# Reading a Nanobody Interface, One Mutation at a Time

The site studied here sets a mixed chemical problem. Strands offer aromatic and aliphatic surface, while the loops around them carry amides, hydroxyls and charges. A binder must cover the greasy part without stranding the polar groups.

The target is a bacterial polymer-forming cytoskeletal protein, and the binder is a nanobody. Every structure and outcome below is computed; no laboratory affinity measurement supports them.

Target sequence: MWGNKKKVSKSINSLIGHETKIIGDMDFSGGLLVDGKIIGNVTANDDETAMITINEHGYIQGEIQIPNVIINGTVEGSIYTNNHIELAKNARIHGNVYYNIIEMANGAEVNGKLVHVTENDVPESLDSTVMPACLENPDKDPEN

Starting nanobody: EVQLVESGGGLVQAGGSLRLSCVASGIKSMSYNMAWYRQPPGNERDWVATIIFSVTEYADSVKGRFTVSRDNAKNTLYLQMNSLEPEDTATYYCWDHMRDIWGQGTLVTVSS

The predicted pose of the binder on its target:
């Protein structure tokens, strides 16, 4: 958590209104506000500062890979974020949440795993034939 | 436009090692969730290893012998295979979970 305030603030560039249902995968940039339904995967492959906000009546069935996520509605699927996720009081998640920084309000529900991940994508396997480095995970079995 | 290309397969004696590579092209970065699968001759495709960011998981049959890793700067996924056994003979595929795309595969043959 940085400072005393949530720093993630994003202008809304796209809106899925309450009366809208999208069937298919989406890729967006900037800020996306979801108050309707999406049946498909949602990504922001070309924007490392992208943010999705899922309002109370918002519903997504699919996988979400977006750096910044605010949820106050329902997600059926797993969420992959490399920065920040906030689960507000009406959040209902059925799937796993892979996160770096998480904020979770009273009333939020996750029926699945909460998995802390880091942005370190280089494991202890080296080109040399020596054992993996001993610092953080020496001689440890790989995780499952 | 988006392609995954595996390489590094070949013929190796039991007890040997190989390092497989999977290079992603046509995209800025691979998905956070990447995996290796293998298809032994005449059999179905089996899960081998998954890497999600820095978190790794392995099938029981390869745990302790195989290591999955990634180099985001090179947009490349790796599989280090040590202490190879004849049962590891298969075509190995990488899989980008979010895009649901597979590479063409690279053949690994482990001889007696």
């Amino acid at each position: 958590m940085w400072g005393n305030k949530k720093k993630v603030s994003k202008s809304i560039n796209s809106l899925i209104g309450h009366e809208t249902k999208i069937i298919g995968d989406m890729d967006f940039s900037g800020g996306l506000l979801v108050d309707g339904k999406i049946i498909g995967n949602v990504t922001a492959n070309d924007d490392e500062t992208a943010m999705i906000t899922i309002n109370e009546h918002g519903y997504i069935q699919g996988e979400i890979q977006i750096p910044n996520v605010i949820i106050n509605g329902t997600v059926e699927g797993s969420i992959y974020t490399n920065n920040h996720i906030e689960l507000a009081k009406n959040a209902r998640i059925h799937g796993n949440v892979y996160y770096n920084i998480i904020e979770m309000a009273n009333g939020a529900e996750v029926n699945g795993k909460l998995v802390h991940v880091t942005e370190n994508d280089v494991p202890e396997s080296l080109d040399s034939t020596v054992m993996p480095a001993c610092l953080e995970n020496p001689d440890k079995d790989p995780e499952n | 436009e988006v392609q995954l290309v595996e390489s590094g397969g070949g013929l190796v004696q039991a007890g040997g090692s190989l390092r497989l590579s999977c290079v992603a092209s046509g995209i800025k970065s691979m998905s956070y969730n990447m995996a290796w699968y293998r298809q032994p001759p005449g059999n179905e495709r089996d899960w081998v290893a998954t890497i999600i960011f820095s978190v790794t998981e392995y099938a029981d049959s390869v745990k302790g012998r195989f290591t999955v890793s990634r180099d985001n700067a090179k947009n490349t996924l790796y599989l280090q295979m040590n202490s190879l056994e004849p049962e590891d003979t298969a075509t190995y595929y990488c899989w980008d979970h979010m895009r649901d795309i597979w590479g063409q595969g690279t053949l690994v043959t482990v001889s007696s």

Numbering is sequential along each chain, not an antibody scheme. In the starting model, the binder's Tyr32 and Asn33 (CDR1) meet the target's Tyr80, and Tyr32 also reaches Gln65 and Asn82. Ile52, Phe53 and Ser54 (CDR2) cover Tyr98, Val117 and Thr118, among others. Met98 (CDR3) sits among Asn41, Thr43, Glu63, Ile64, Gln65 and Tyr80. This design is the first incumbent.

## Trial 1: Lys28 to Glu, Tyr32 to Pro, Thr56 to Asn

Lys28 (CDR1) lies loosely near the target's Asp46 and Glu48, and Thr56 (CDR2) has no steady contact. Tyr32 does more: its backbone hydrogen-bonds to Gln65, and its side chain packs on Gln65, Tyr80 and Asn82 and hydrogen-bonds to Asn82.

Here the three mutations are examined together. Binding to the target is predicted to be diminished by them, and the incumbent stays. The model finds no reliable placement for the variant. Losing the aromatic ring at 32 may contribute, but the mutations are not separated.

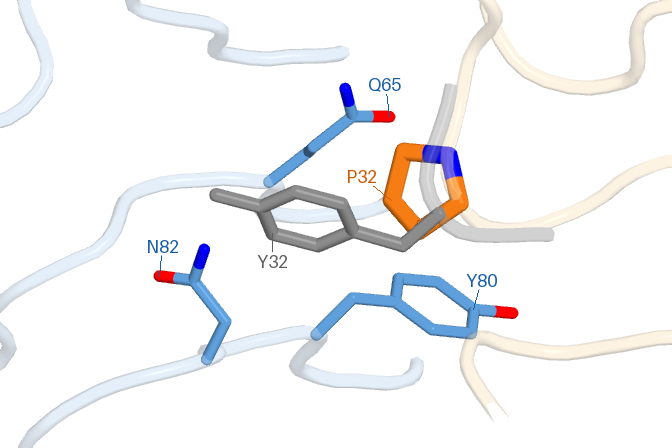
Close-up of Tyr32 to Pro, with the old side chain gray, the new one orange and the target's Gln65, Tyr80 and Asn82 blue. Throughout, dashed lines are the polar contacts of just the one model drawn; only those that persist from model to model count as bonds in the text.

## Trial 2: Phe53 to Tyr

Phe53, in CDR2, packs on the target's Thr81, Asn82, Tyr98 and Val117. The mutation adds one hydroxyl to its ring.

For the Phe53 to Tyr variant, the predicted strength of binding shrinks, so the incumbent stays. No dependable pose emerges. The added polar group may fit poorly in this partly greasy setting.

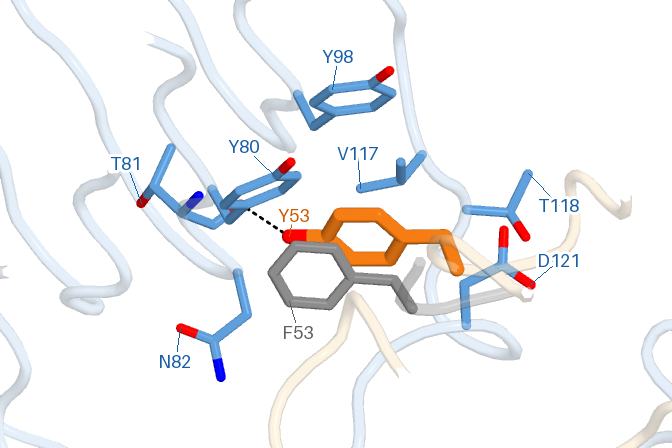
Close-up of Phe53 to Tyr, with target residues including Thr81, Asn82, Tyr98 and Val117.

## Trial 3: Tyr32 to Ser, Phe53 to Leu, Met98 to Val

All three positions are contact residues in the incumbent: Tyr32 on Gln65, Tyr80 and Asn82; Phe53 on the Tyr98 and Val117 side; Met98 in the patch from Asn41 to Tyr80.

In comparison to the incumbent, the binder carrying these mutations shows a predicted loss of affinity for the target and is set aside. Its position on the target is left unresolved. Each new side chain is smaller, so lost coverage is a plausible cause, though no single mutation can be blamed.

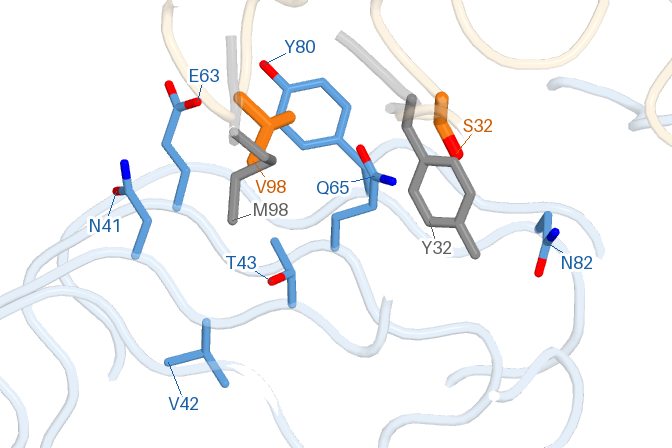
Close-up of Met98 to Val and Tyr32 to Ser, with target residues including Asn41, Thr43, Glu63, Gln65, Tyr80 and Asn82.

## Trial 4: Met98 to Ala

Met98, in CDR3, packs on the target's Asn41, Thr43, Glu63, Ile64, Gln65 and Tyr80. Alanine keeps only a stub of that side chain.

Here Met98 to Ala is examined alone. Predicted binding to the target is diminished by it, and the incumbent stays. The model no longer settles on a pose. With nothing else changed, the likely reason is the loss of methionine's long, nonpolar side chain.

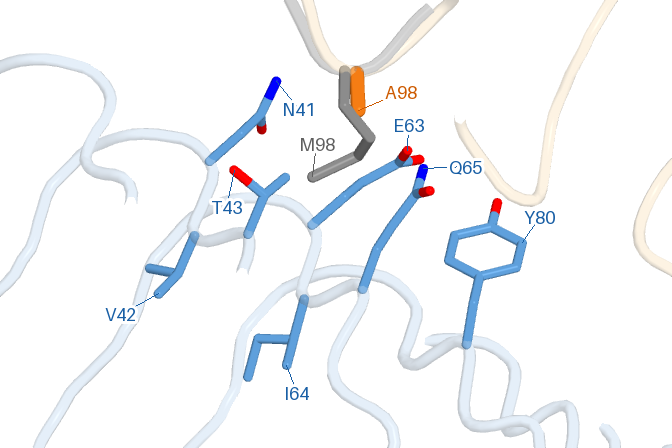
Close-up of Met98 to Ala, with the target's Asn41, Val42, Thr43, Glu63, Ile64, Gln65 and Tyr80.

## Trial 5: Tyr32 to Phe, Tyr58 to Arg, Arg99 to Phe

Tyr32 makes the contacts already described. Tyr58 (CDR2) has no steady partner, and Arg99 (CDR3) hydrogen-bonds to the target's Asn45.

For this triple variant, the predicted strength of binding persists at about the same level; the incumbent stays. Phe32 keeps the packing and the backbone hydrogen bond to Gln65 but loses the one to Asn82. Arg58 gains a salt bridge with Asp127, while Phe99 hardly reaches Asn45. The pose shifts, bringing CDR2 to Glu124 and Leu126. Gains and losses may roughly cancel.

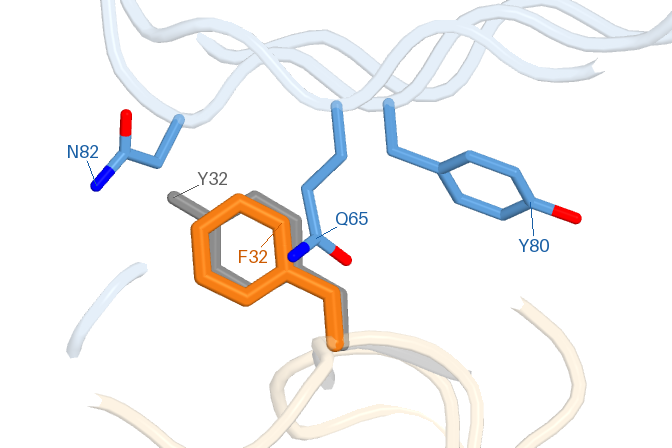
Close-up of Tyr32 to Phe, with the target's Gln65, Tyr80 and Asn82.

## Trial 6: Asn33 to Ala, Val55 to Asn, Met98 to Ser

Asn33 (CDR1) packs on and hydrogen-bonds to the target's Tyr80. Val55 (CDR2) only grazes Val115, Val117 and Glu143, and Met98 fills its usual patch.

In comparison to the incumbent, the binder carrying the three mutations shows a predicted loss of affinity for the target. The incumbent stays, and the variant has no trustworthy pose. Short, polar serine probably replaces methionine poorly, but the other two changes may matter as well.

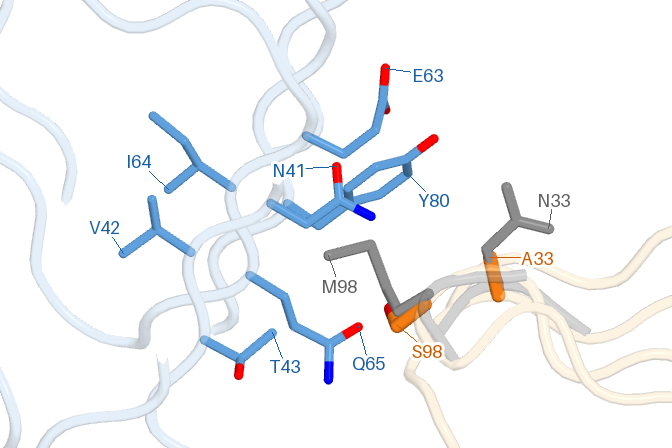
Close-up of Met98 to Ser and Asn33 to Ala, the variant laid onto the earlier design's pose, with target residues including Asn41, Glu63, Ile64, Gln65 and Tyr80.

## Trial 7: Met30 to Ser, Thr56 to Pro, Met98 to Arg

Met30 (CDR1) and Thr56 (CDR2) have no steady contact with the target. Met98 is the one contact residue changed.

Here the three mutations are examined together. Predicted binding to the target is diminished by them, and the incumbent stays. The complex again lacks a firm model. Arginine has length but brings charge to a place where methionine was nonpolar, a possible cause that this trial cannot isolate.

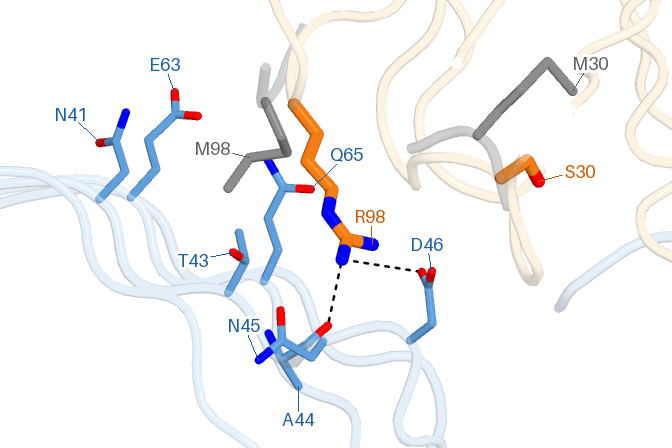
Close-up of Met98 to Arg and Met30 to Ser, with target residues including Asn41, Thr43, Asn45, Asp46, Glu63 and Gln65.

## Trial 8: Ser31 to Thr, Ser54 to His, Glu57 to Gln

Ser31 (CDR1) grazes the target's Gln65. In CDR2, Ser54 hydrogen-bonds to Thr118 and packs on Asn120, while Glu57 sits loosely by Glu143 and Asn144.

For this variant, the predicted strength of binding persists, about equal to the incumbent's, which stays. Thr31 now packs on Gln65. His54 hydrogen-bonds to the backbone of Asn120 and packs on Asn120 and Asp121. Gln57 has no steady contact, and Met98 loses Asn41 as the pose shifts. Polar histidine seems able to find new partners in this loop.

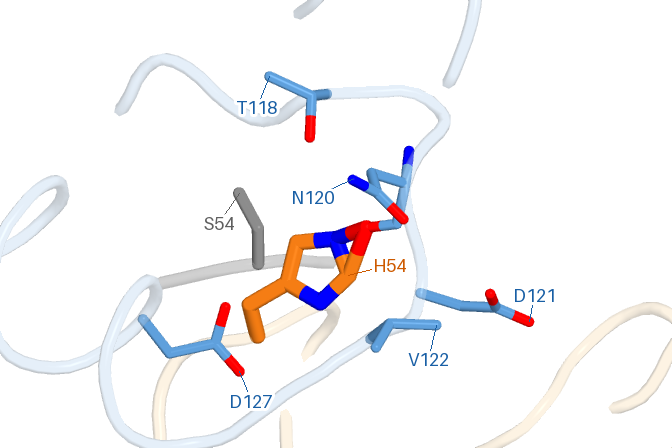
Close-up of Ser54 to His, with the target's Thr118, Asn120, Asp121, Val122 and Asp127.

## Trial 9: Phe53 to Leu, Val55 to Tyr, His97 to Arg

Phe53 packs on the target's Thr81, Asn82, Tyr98 and Val117. Val55 makes only slight contact, as does His97 (CDR3), near Glu63 and Tyr80.

In comparison to the incumbent, the binder carrying these mutations shows a large predicted gain in affinity for the target. It becomes the new incumbent, with all three carried forward. Leu53 keeps Asn82 and Val117, Tyr55 packs on Tyr98 and Val115, and Arg97 forms a salt bridge with Glu63. Arg99 loses its hydrogen bond to Asn45 as the pose shifts. The new charge pair and aromatic contact may both help; their shares are unknown.

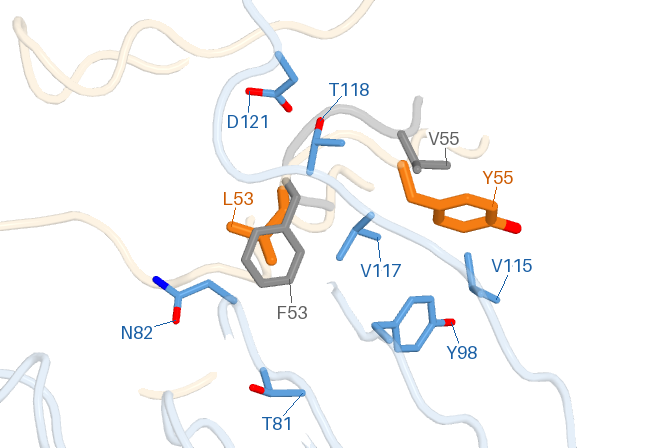
Close-up of Phe53 to Leu and Val55 to Tyr, with target residues including Asn82, Tyr98, Val115 and Val117.

## Trial 10: Ile51 to Leu, Ser54 to Ile, Met98 to Phe

Ile51 (CDR2) has no steady contact. Ser54 now packs on the target's Thr118 and hydrogen-bonds to it through both backbone and side chain. Met98 packs on Asn41, Thr43, Glu63 and Gln65.

Here the three mutations are examined together. Predicted binding to the target is greatly diminished by them, and the incumbent stays. No credible pose is found. Isoleucine's side chain cannot hydrogen-bond as serine's does, which may be part of the cause.

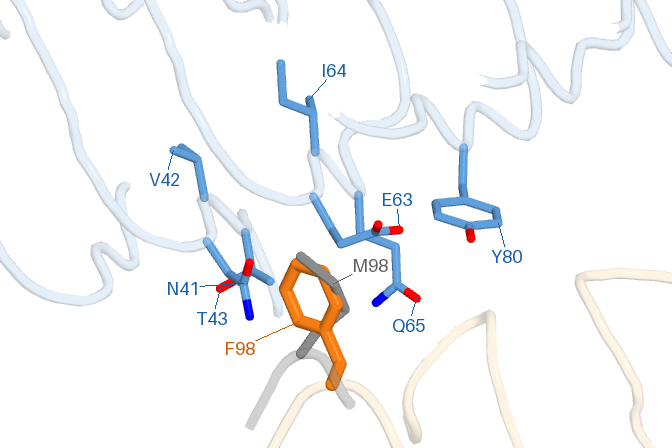
Close-up of Met98 to Phe, with the target's Asn41, Val42, Thr43, Glu63, Ile64, Gln65 and Tyr80.

## Trial 11: Leu53 to Pro, Glu57 to Asp, Arg97 to Leu

Leu53 packs on the target's Asn82 and Val117, Glu57 comes loosely near Lys113, and Arg97 holds its salt bridge with Glu63.

For this variant, the predicted strength of binding shrinks greatly, and the incumbent stays. The model cannot place the binder with confidence. Leucine at 97 cannot pair with Glu63's charge, a likely but unisolated contribution.

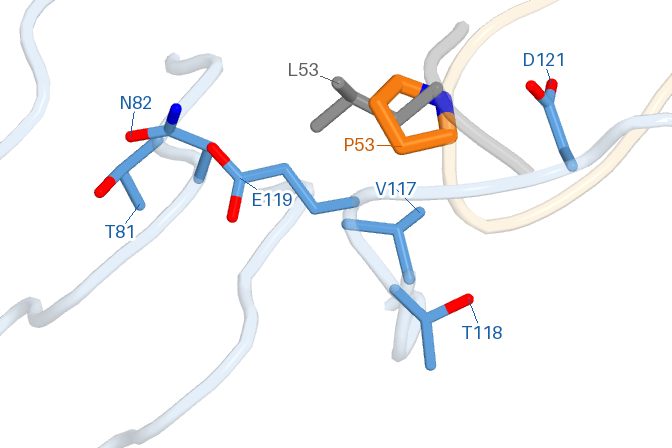
Close-up of Leu53 to Pro, the variant laid onto the earlier design's pose, with target residues including Asn82, Val117 and Thr118.

## Trial 12: Asn33 to Pro

Asn33 now touches the target through a hydrogen bond to Tyr80. Proline cannot supply that side-chain bond.

In comparison to the incumbent, the binder carrying Asn33 to Pro shows a predicted gain in affinity for the target. It becomes the new incumbent. Pro33 packs on Tyr80 instead, in a shifted pose. A compact, nonpolar ring may suit this aromatic neighbor better than an amide does.

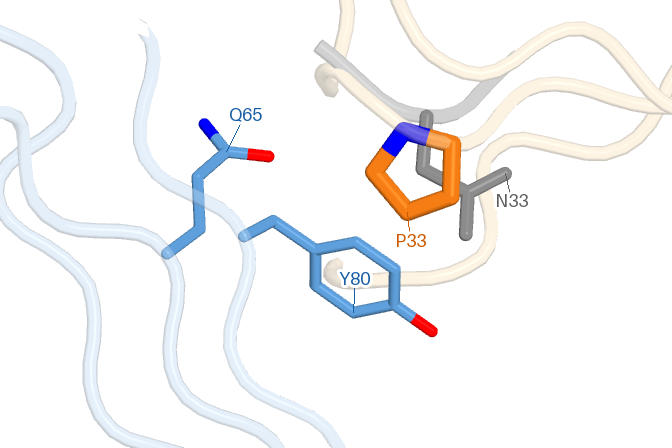
Close-up of Asn33 to Pro, with the target's Gln65 and Tyr80.

## Trial 13: Ser31 to Thr, Tyr32 to Phe, Tyr55 to His

Ser31 grazes the target's Gln65. Tyr32 packs on Gln65, Tyr80, Thr81 and Asn82, with hydrogen bonds to Gln65 and Asn82. Tyr55 packs on Tyr98 and Val115.

Here the three mutations are examined together. Predicted binding to the target is diminished by them, and the incumbent stays. Phe32 loses only the hydrogen bond to Asn82, His55 keeps both of its partners, and Thr31 still makes only light contact. The pose shifts, but these contacts do not clearly explain the drop.

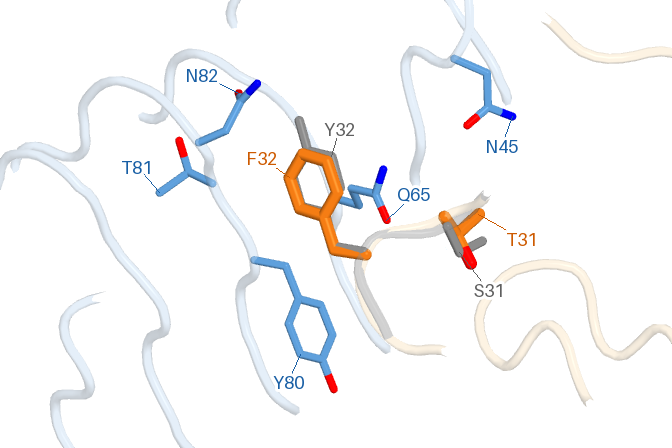
Close-up of Tyr32 to Phe and Ser31 to Thr, the old binder laid onto the new pose, with the target's Asn45, Gln65, Tyr80, Thr81 and Asn82.

## Trial 14: Lys28 to Asn, Tyr32 to Trp, Arg97 to Lys

Lys28 packs on the target's Asp46. Tyr32 has the contacts listed in the previous trial, and Arg97 pairs with Glu63 and hydrogen-bonds to Tyr80.

For this variant, the predicted strength of binding grows. It becomes the new incumbent, carrying all three mutations. Trp32 gives up the bond to Asn82 but adds packing on Ile66 and Pro67. Lys97 keeps both polar links and packs on Glu63, while Asn28 barely meets Asp46. In the shifted pose, Glu57 gains a salt bridge with Lys113 and Met98 a backbone hydrogen bond to Asn41. Tryptophan's larger aromatic surface may help, though the mutations are not separated.

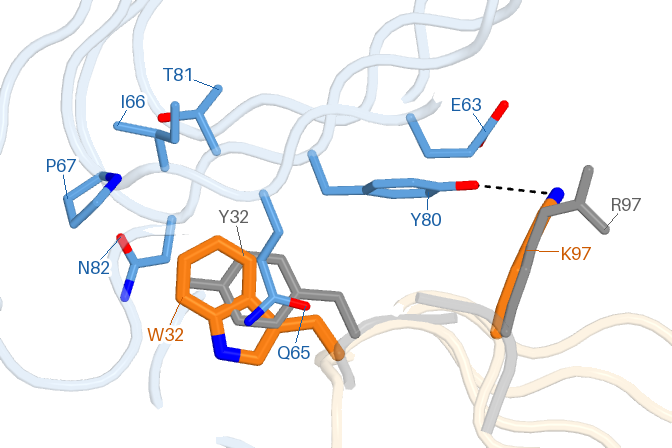
Close-up of Tyr32 to Trp and Arg97 to Lys, with the target's Glu63, Gln65, Ile66, Pro67, Tyr80, Thr81 and Asn82.

## Trial 15: Pro33 to Phe

Pro33 packs on the target's Tyr80. Phenylalanine is also nonpolar, but much larger.

In comparison to the incumbent, the binder carrying Pro33 to Phe shows a large predicted loss of affinity for the target, and the incumbent stays. Phe33 still packs on Tyr80, yet the pose shifts and three links vanish: Glu57 to Lys113, Lys97 to Tyr80 and the Met98 backbone to Asn41. The extra bulk probably disturbs the neighboring contacts.

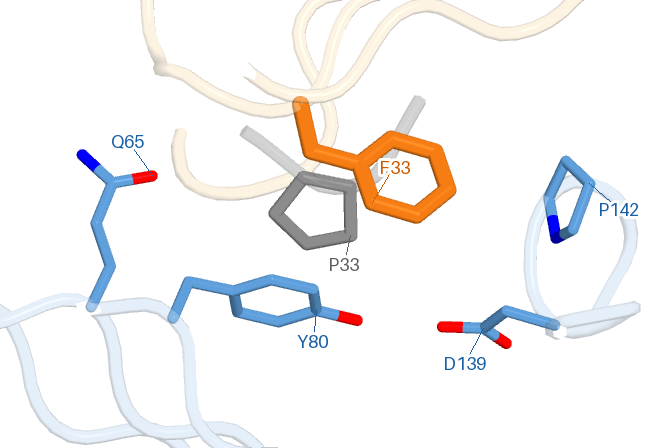
Close-up of Pro33 to Phe, with the target's Gln65, Tyr80, Asp139 and Pro142.

## Trial 16: Ser54 to Arg

Ser54 packs on the target's Thr118 and hydrogen-bonds to both its backbone and its side chain.

Here Ser54 to Arg is examined. Predicted binding to the target is essentially unaffected by it, and the incumbent stays. Arg54 hydrogen-bonds to the backbone of Glu119 and Asn120, packs on Glu119 and forms a salt bridge with Asp121. In the shifted pose, Tyr55 picks up Val117 as Leu53 lets it go. The new charge pairing may offset the lost Thr118 contacts.

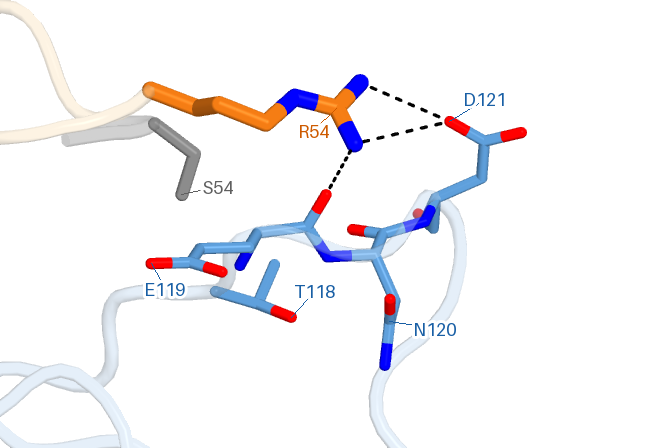
Close-up of Ser54 to Arg, the old binder laid onto the new pose, with the target's Thr118, Glu119, Asn120 and Asp121.

## Trial 17: Trp32 to Tyr, Pro33 to Tyr, Thr56 to Pro

Trp32 packs broadly on the target from Gln65 to Pro67 and from Tyr80 to Asn82. Pro33 packs on Tyr80, and Thr56 touches nothing steadily.

For this variant, the predicted strength of binding shrinks greatly, and the incumbent stays. Tyr32 regains the hydrogen bond to Asn82 but loses Ile66 and Pro67. Tyr33 still packs on Tyr80, and Pro56 remains without contact. Asn72, in the framework, gains a hydrogen bond to the backbone of Glu119, but Lys97 loses Tyr80 and Met98 loses Asn41's hydrogen bond and Ile64. Bulk at 33 is again a plausible cause, not an isolated one.

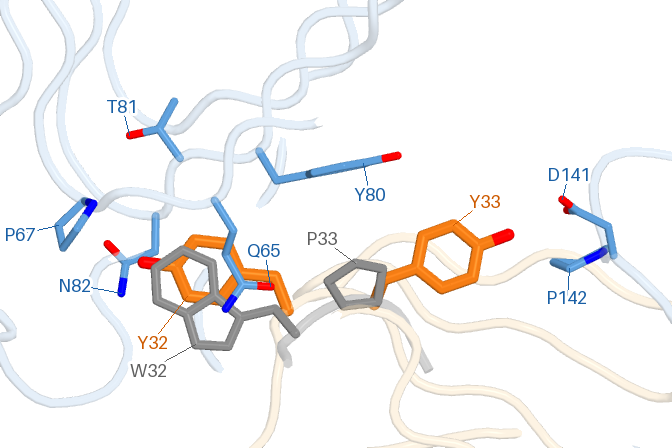
Close-up of Trp32 to Tyr and Pro33 to Tyr, with target residues including Gln65, Pro67, Tyr80, Thr81 and Asn82.

## Trial 18: Leu53 to Arg, Ser54 to His, Met98 to Tyr

Leu53 packs on the target's Asn82 and Val117, Ser54 is bonded to Thr118, and Met98 holds its patch plus the backbone hydrogen bond to Asn41.

In comparison to the incumbent, the binder carrying these mutations shows a large predicted loss of affinity for the target, and the incumbent stays. The modelled complex has no convincing arrangement. Charged arginine may suit Val117 poorly, but three contact residues change at once.

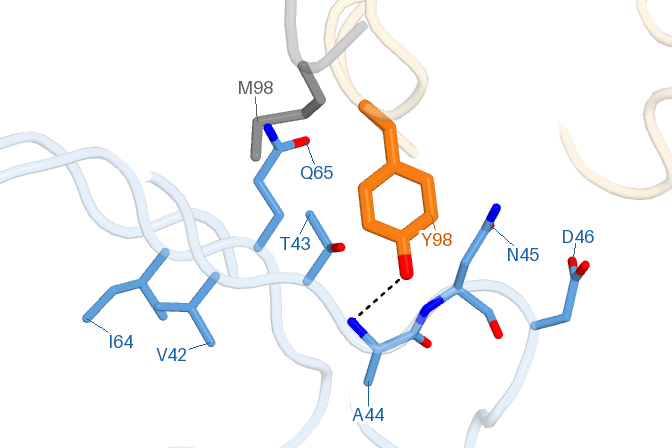
Close-up of Met98 to Tyr, with target residues including Thr43, Asn45, Asp46, Ile64 and Gln65.

## The best design and what this target wants from a binder

The overall best is the Trial 14 variant, predicted to bind far better than the start. It differs by Lys28 to Asn, Tyr32 to Trp, Asn33 to Pro, Phe53 to Leu, Val55 to Tyr and His97 to Lys.

Final nanobody: EVQLVESGGGLVQAGGSLRLSCVASGINSMSWPMAWYRQPPGNERDWVATIILSYTEYADSVKGRFTVSRDNAKNTLYLQMNSLEPEDTATYYCWDKMRDIWGQGTLVTVSS

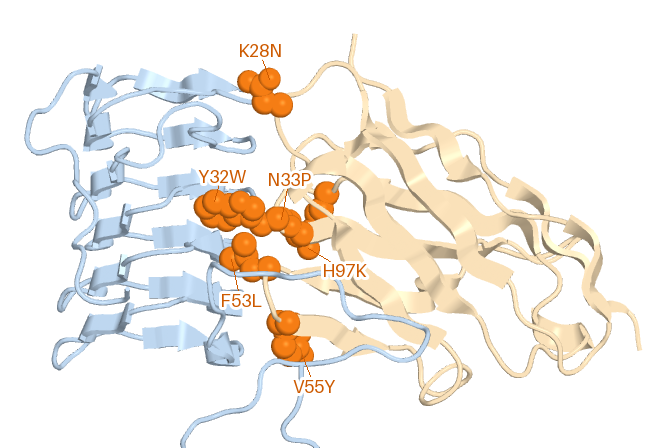
The whole final complex, target pale blue and binder pale orange, with the side chains that differ from the start as orange spheres.

The clearest lessons come from mutations tried alone. At 98, the predictions favor methionine: alanine alone weakens binding, and no group containing another replacement improves it. At 33, they favor compact proline over asparagine, and phenylalanine alone costs a great deal. At 53, tyrosine alone is worse than phenylalanine; leucine belongs to the best design but also to a losing group, so its own value is uncertain.

Other lessons rest on combinations. Position 32 appears to want an aromatic ring against Gln65 and Tyr80, with tryptophan in the best design. Position 55 favors tyrosine beside Tyr98 and Val115. Position 97 favors a basic side chain facing Glu63, and Glu57 is worth keeping opposite Lys113. Position 54 is more tolerant: arginine alone roughly holds its ground, so polar or charged partners for the Thr118 to Asp121 loop seem acceptable.

The predictions advise against bulk at 33 and against trimming Met98. More tentatively, they caution against losing the ring at 32 or the positive charge at 97.